# Reshaping a minibinder for a corrinoid adenosyltransferase

The target was corrinoid adenosyltransferase from Holdemania: MIVTTKTGDQGTTEIQGGRISKADPLIEVLGDLDELSAECLVLASGFSGYRKSMKQIVTQLSAASAMLSGYGEADLGRFIRMLEIEIESNVKAAGEFRFHYPFDNPESAALNRLRAISRRVERHWWKLQETRKTDPSLGVYLNRISDYFYALQIQSAAGSEI

The starting binder was: DALDRIEDELDPEEREIVRIMREVAGDDEELRELIDELIEEYGFDGEFFFLFEKLVKNGYSREEIKELLRRLRE

Backbone model:
């Protein structure tokens, strides 16, 4: 197995259609999606109740990354519809809730971090749109992802099962 | 139906979700058709199984679940 390939040493990396600069806003968003996936796995490794849901999110993020880099297609509409129903269900399960910082709930704190990261990914995606046209449904999906983590956060803070 | 085709491939947790789907659907023909269509679209390892269980656990009624599944199908 070769871990160090050195193909990126010249400040470029590969996508469908050739190589581009590592400073390209598209690479920023792809890196963001990779980071978000990694943080989902951190949550799932620390709190086993999230394993199934985080595997689903990571799968969706992988499909979105493949679509952005030109290596695949994704039905983002399907992901968006699923997330919308999930969000509604989690909010219903939380009942009445008022925002407060989750100093005494590490699960909620981890979800809040994921929400903040996903909001950064969305901002970088909008920055990318200034220089590249990409499927606008990805912007909707990223917006729903931050809402999804918020809904999980308030449900976990209310003590409801996820 | 789609549930019959996949049952042997399911783990114990997934089989329990299938049992729940059948109980909730009962004789409701529309709900059975919605479940079949969504399993075909999302697969038995997919997000739909987890979603259905969550809706039931969170106290959604049969009629509420039907409406949500109609939205999911669009």
């Amino acid at each position: 197995m070769i871990v160090t390939t050195k193909t990126g040493d010249q400040g470029t990396t590969e996508i469908q259609g050739g190589r581009i600069s590592k400073a390209d806003p598209l690479i920023e968003v792809l890196g963001d999606l990779d980071e978000l996936s990694a943080e989902c796995l951190v949550l799932a490794s620390g709190f086993s109740g999230y394993r199934k849901s985080m595997k689903q999110i990571v799968t969706q993020l992988s499909a979105a990354s493949a679509m952005l880099s030109g290596y695949g297609e994704a039905d983002l509409g399907r992901f968006i519809r699923m997330l919308e129903i999930e969000i509604e269900s989690n909010v219903k399960a939380a009942g009445e809730f008022r925002f407060h910082y989750p100093f005494d709930n590490p699960e909620s704190a981890a979800l809040n971090r994921l929400r903040a990261i996903s909001r950064r990914v969305e901002r970088h995606w909008w920055k990318l749109q200034e220089t590249r046209k990409t499927d606008p449904s990805l912007g909707v999906y990223l917006n729903r992802i931050s809402d999804y983590f918020y809904a999980l956060q308030i449900q976990s803070a209310a003590g409801s099962e996820i | 139906d789609a549930l019959d085709r996949i049952e042997d491939e399911l783990d114990p947790e997934e089989r329990e979700i299938v049992r729940i789907m059948r109980e909730v659907a009962g004789d409701d023909e529309e709900l059975r058709e919605l479940i079949d269509e969504l399993i075909e679209e999302y697969g038995f390892d997919g997000e739909f199984f987890f979603l259905f269980e969550k809706l039931v656990k969170n106290g959604y009624s049969r009629e509420e679940i039907k409406e949500l599944l109609r939205r999911l199908r669009e």

Every structure and outcome here reflects a computational prediction, not a laboratory measurement.

## The fourth helix and its neighbors

In round 1, introducing E47F/K57A/Y60A/R62P into the binder sharply decreased its predicted affinity. No reliable pose emerged. E47, on the binder's fourth helix, had hydrogen-bonded to target Q60, and loop residue Y60 to the backbone of target E88 and S89. Neither replacement side chain could form such bonds, and proline may have disturbed the fifth helix.

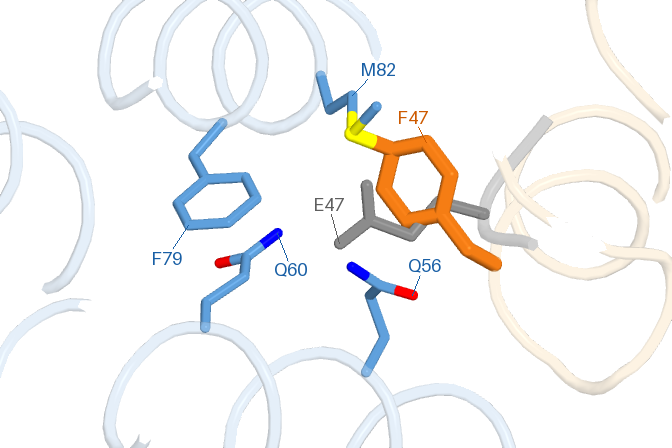
E47F near target Q56, Q60, F79 and M82, with the old side chain gray, the new one orange and target residues blue. Only one of the repeated predictions is pictured each time, with dashes for its possible hydrogen bonds; a bond that most other predictions lack is treated as absent in the text.

The bottom line on round 2, Y42Q/E47N/L51K/L68Y, was far poorer predicted binding. The complex could not be modelled with confidence. L51 had rested against target M82, I85 and E86, L68 against I85, and Y42 against R78 and M82. Placing a charged lysine on that largely hydrophobic patch was one plausible cost.

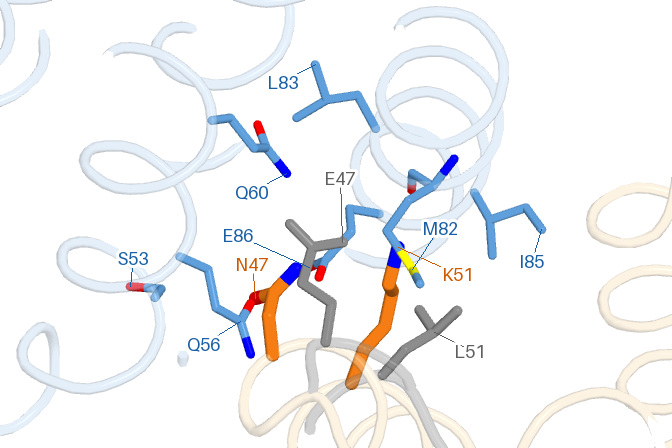
L51K and E47N, laid onto the earlier design's pose, near target Q56, M82, I85 and E86.

Following F50A/L51A/G59Q in round 3, the complex was predicted to be much less stable. Its pose was again uncertain. Alanines probably left too little side chain to cover target K52 and Q56, where F50 had sat, or the patch beneath L51.

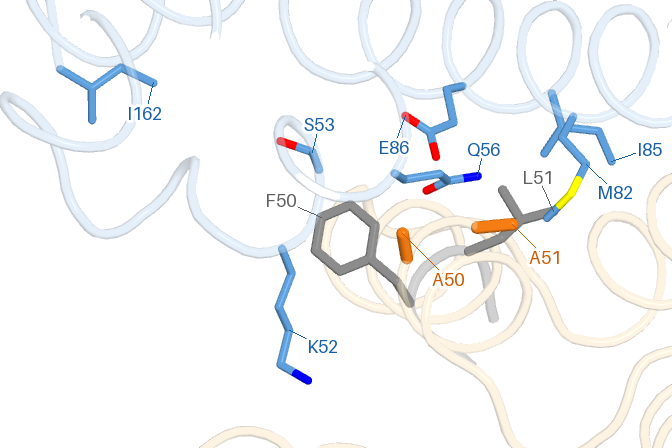
L51A and F50A near target K52, Q56, M82, I85 and E86.

Under N58T in round 4, predicted affinity moved upward. Late in the fourth helix, threonine gave up asparagine's bond to the backbone of target S89, but still hydrogen-bonded to that residue and touched A93. It also nestled against S89 and K92, perhaps helped by its methyl group. This design became the reference, the one to build on and compare against.

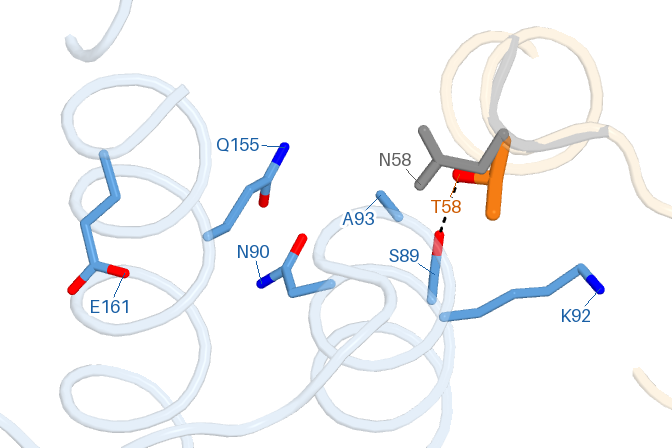
N58T near target S89, N90, K92 and A93.

Once E13R/Y60G/R71M/E74D was introduced in round 5, the predicted interaction weakened greatly. No dependable pose remained. E13, on the second helix, had formed a salt bridge with target K52, and R71, on the fifth, with target E88. Charge reversal, charge removal and the loss of the Y60 side chain could each have contributed.

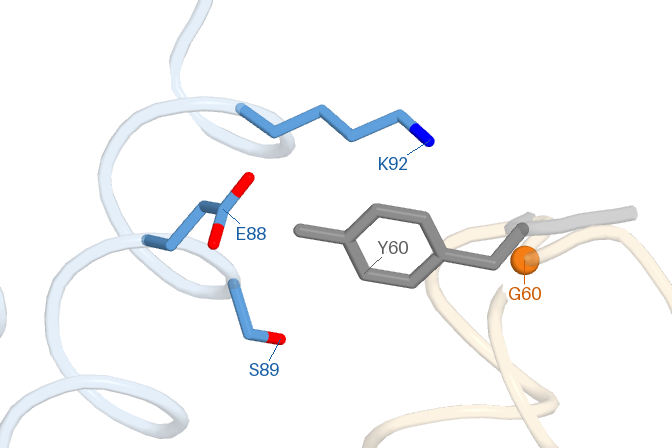
Y60G near target E88, S89 and K92.

As for L38N/E47D/F50Y in round 6, predicted binding improved. N38 gave the third helix a hydrogen bond to target R78. D47 preserved the salt bridge to R78 and added contact with target M82, while Y50 spread from target K52 onto S53 and Q56. Binder E53 replaced E13 as the partner of K52. Broader coverage may have outweighed some lost packing elsewhere, and all three mutations entered the reference.

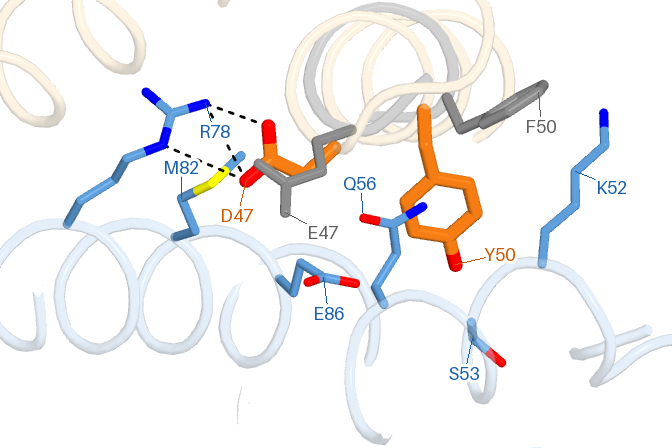
E47D and F50Y near target K52, S53, Q56, R78 and M82.

## The loop and the surface around target S89

In round 7, introducing D36E/Y50F/Y60L/E74Q greatly decreased predicted affinity. F50 touched the same residues as tyrosine had, and positions 36 and 74 stayed marginal. The clearest change was in the loop: L60 lost the hydrogen bond and packing at target S89 and only grazed K92. Binder D47 also lost its salt bridge to target R78.

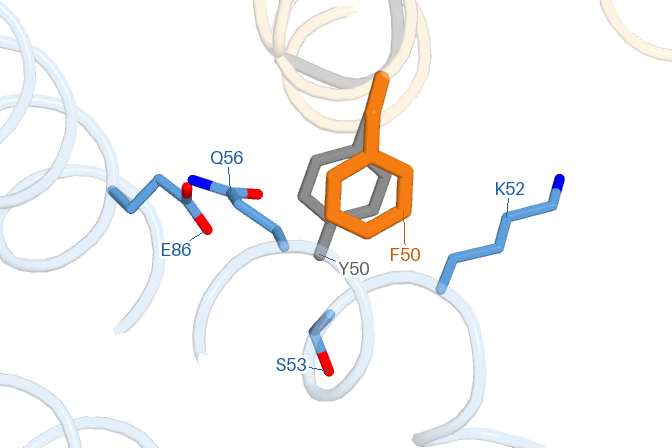
Y50F near target K52, S53, Q56 and E86.

Round 8, T58N/Y60N/R71K, came down to improved predicted binding. The restored N58 now hydrogen-bonded to target S89, N90 and Q155, and the compact N60 to S89. K71 retained the salt bridge with target E88 and lay against I85. Elsewhere, binder Y50 gained a hydrogen bond to target E86, E13 regained K52, and D45 took over R78 from D47. Since threonine had won in round 4, the best choice at 58 may have depended on its neighbors. This became the reference.

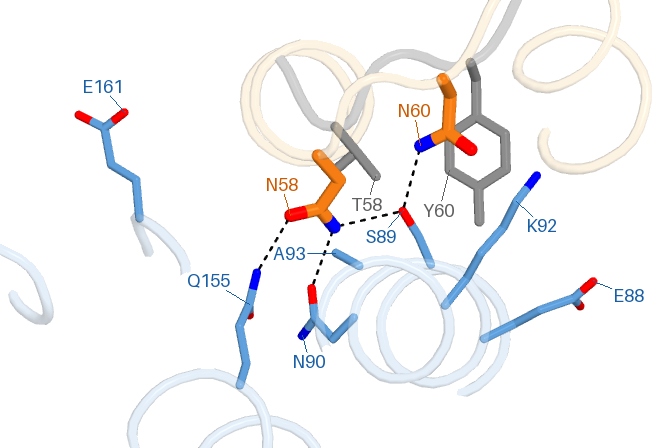
T58N and Y60N near target S89, N90, K92, A93 and Q155.

Following E74Q in round 9, the complex was predicted to be about equally stable. At the binder's C-terminus, glutamine settled against target R81, which glutamate had only brushed, and binder L72 also packed there. These extra contacts brought no clear benefit, so the reference stood.

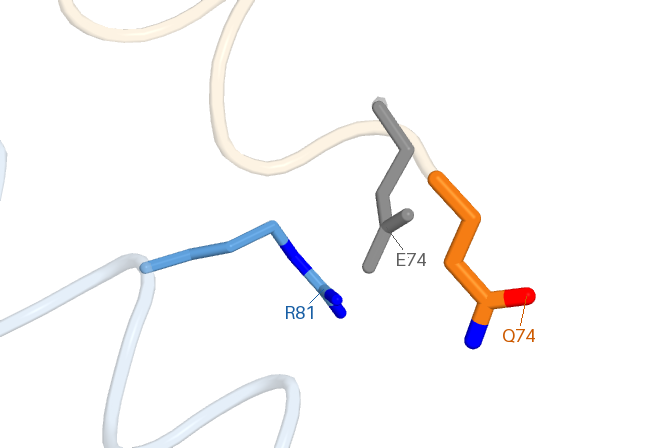
E74Q near target R81.

Under E13R/Y42F/Y50H/N58I in round 10, predicted affinity moved steeply downward. R13 put a positive charge beside target K52, replacing a salt bridge. F42 still touched target R78, but H50 reached only K52, losing the bond to E86. I58 lay against target S89, N90, A93 and Q155 without asparagine's hydrogen bonds, suggesting that filling this polar site was not enough.

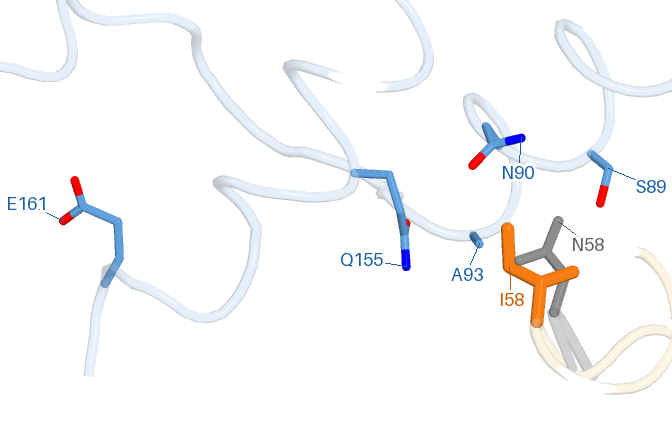
N58I near target S89, N90, A93 and Q155.

## The fifth helix and the central patch

Once N38D/E64V/L72A was introduced in round 11, the modelled interaction weakened substantially. D38 upgraded its hydrogen bond with target R78 to a salt bridge, but V64 abandoned the salt bridge to target K92. A72 kept its backbone bond to target R81 and its contact with I85, though with less hydrophobic bulk. Binder Y50 also let go of target E86, and K71 of I85. Together, these losses probably outweighed the new charge pair.

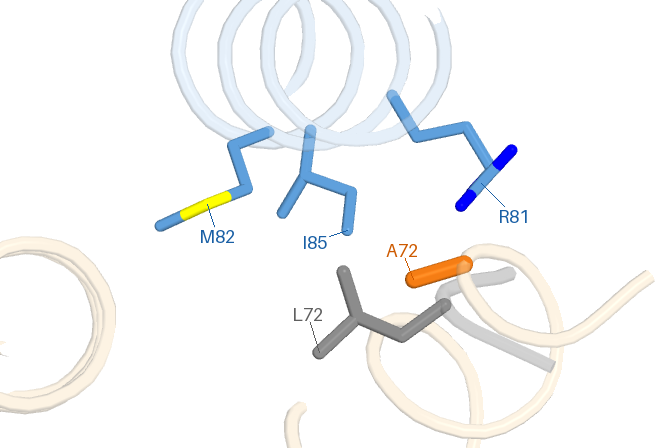
L72A near target R81, M82 and I85.

With Y50F/K54E/E64S/L68R in round 12, predicted binding suffered badly. F50 no longer reached target E86, and S64 lost target K92. K54 had lain against E86 and hydrogen-bonded to target Q155 and the I162 backbone; glutamate, possibly repelled by E86, merely skimmed N90. R68 paired with target E88 but brought like charge close to K92.

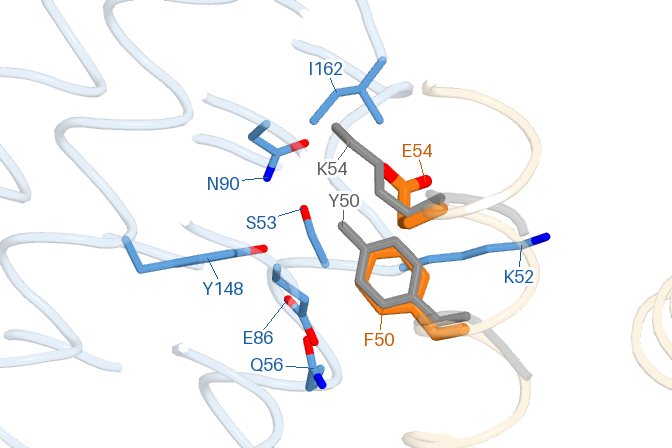
Y50F and K54E near target K52, Q56, E86, N90 and I162.

In round 13, introducing Y42F/Y50F/E74Q decreased predicted affinity. E74Q had been neutral alone, which pointed toward the missing tyrosine hydroxyls. F42 stayed against target R78, whereas F50 lost contact with target Q56 and its hydrogen bond to E86. Position 50 was therefore the likelier cause, although it was not changed in isolation.

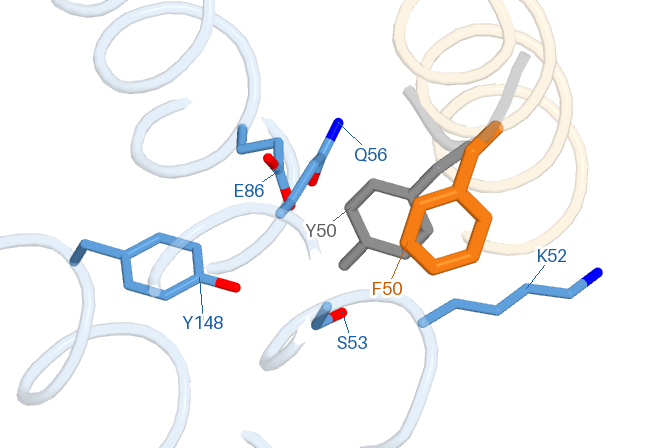
Y50F near target K52, S53, Q56 and E86.

The bottom line on round 14, K54H/N60A/L72W, was much poorer predicted binding. H54 stayed on target E86 and bonded to N90, but gave up Q155 and I162. A60 lost target S89. The bulky W72 lay against target R78 and M82, leaving I85 and the backbone bond to R81, so it may have been too large for leucine's place.

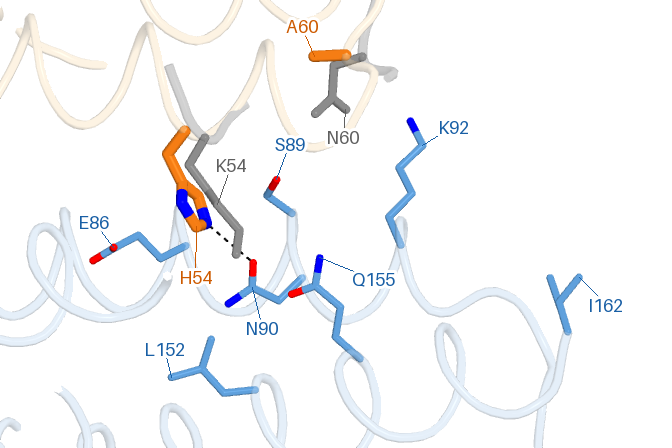
K54H and N60A near target E86, S89, N90, Q155 and I162.

Following D47S/Y50H/L68K in round 15, the modelled complex was far less stable. S47 maintained contact with target Q56 and M82, but H50 again reached only K52. K68 gained a salt bridge to target E88 while placing a charged residue beside I85, from which binder K71 withdrew. As in round 12, a new charge pair at 68 did not rescue the combination.

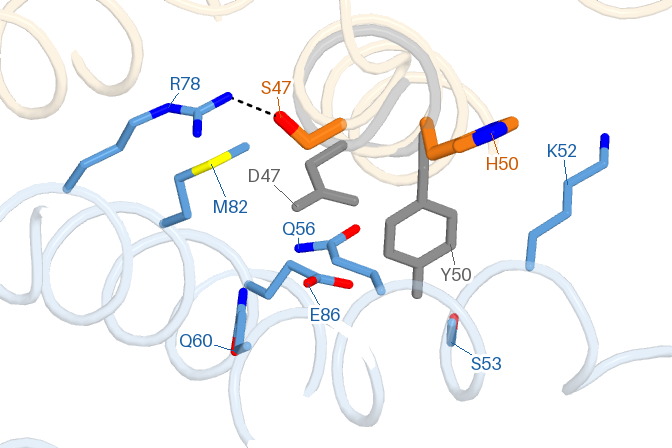
Y50H and D47S near target K52, S53, Q56, M82 and E86.

Under L51F/L55S/E64F in round 16, predicted affinity fell markedly. No trustworthy pose was found. Both leucines had covered target I85; phenylalanine may have crowded that site, while serine offered little hydrophobic surface. F64 also removed the charge that had paired with target K92.

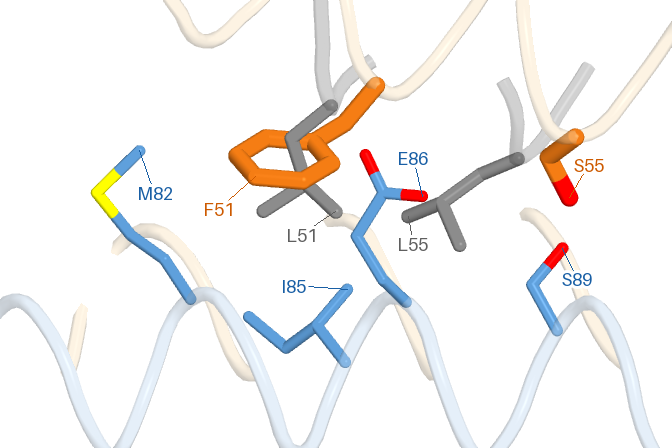
L51F and L55S near target M82, I85, E86 and S89.

## The edge around target R78

Once L31I/D47M/R73D/E74Q was introduced in round 17, the predicted interaction strengthened. M47 left target Q56 and lay across R78, F79 and M82, a surface plausibly suited to its flexible, nonpolar chain. D73 formed a salt bridge with R78, where arginine had made no lasting contact, and binder L72 added packing on target R78 and R81. Binder N38 lost its bond to R78, I31 stayed off the interface, and Q74 only grazed R81. All four mutations were kept, with the credit unresolved among them.

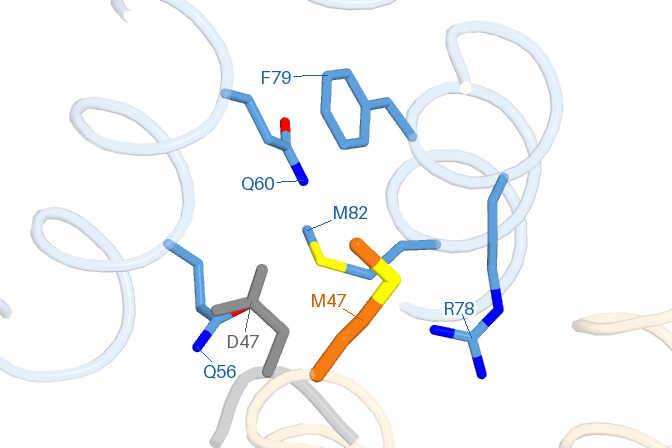
D47M near target Q56, R78, F79 and M82.

## The interface as a whole

The round 17 design was the best overall, with a confidently modelled interface and far better predicted binding than the start: DALDRIEDELDPEEREIVRIMREVAGDDEEIRELIDENIEEYGFDGMFFYLFEKLVKNGNSREEIKELLRKLDQ

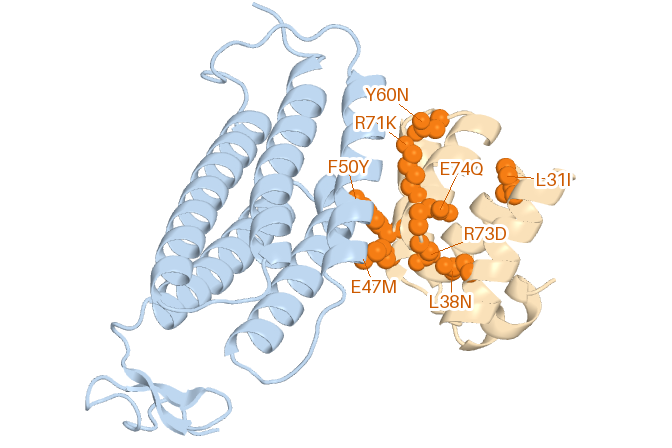
The whole final complex, with the target pale blue, the binder pale orange and side chains that differ from the start as orange spheres.

Most mutations came in groups, so preferences at single positions remained inferences. At the center, the predictions favored leucines at binder positions 51, 55, 68 and 72, covering the patch around target M82 and I85, with methionine at 47 extending toward F79. They favored tyrosine at 50, spanning target K52 to Q56 and hydrogen-bonding to E86, with lysine at 54 beside that same glutamate.

Near target S89, the predictions favored hydrogen-bonding side chains at binder positions 58 and 60, with paired asparagines in the best design. Around the rim they favored complementary charges: binder E13 and E53 for target K52, D45 and D73 for R78, E64 for K92, and K71 for E88.

The predictions argued against shrinking, enlarging or charging the central leucines, replacing Y50 with phenylalanine or histidine, putting nonpolar residues at 58 or 60, and removing or reversing the established charge pairs.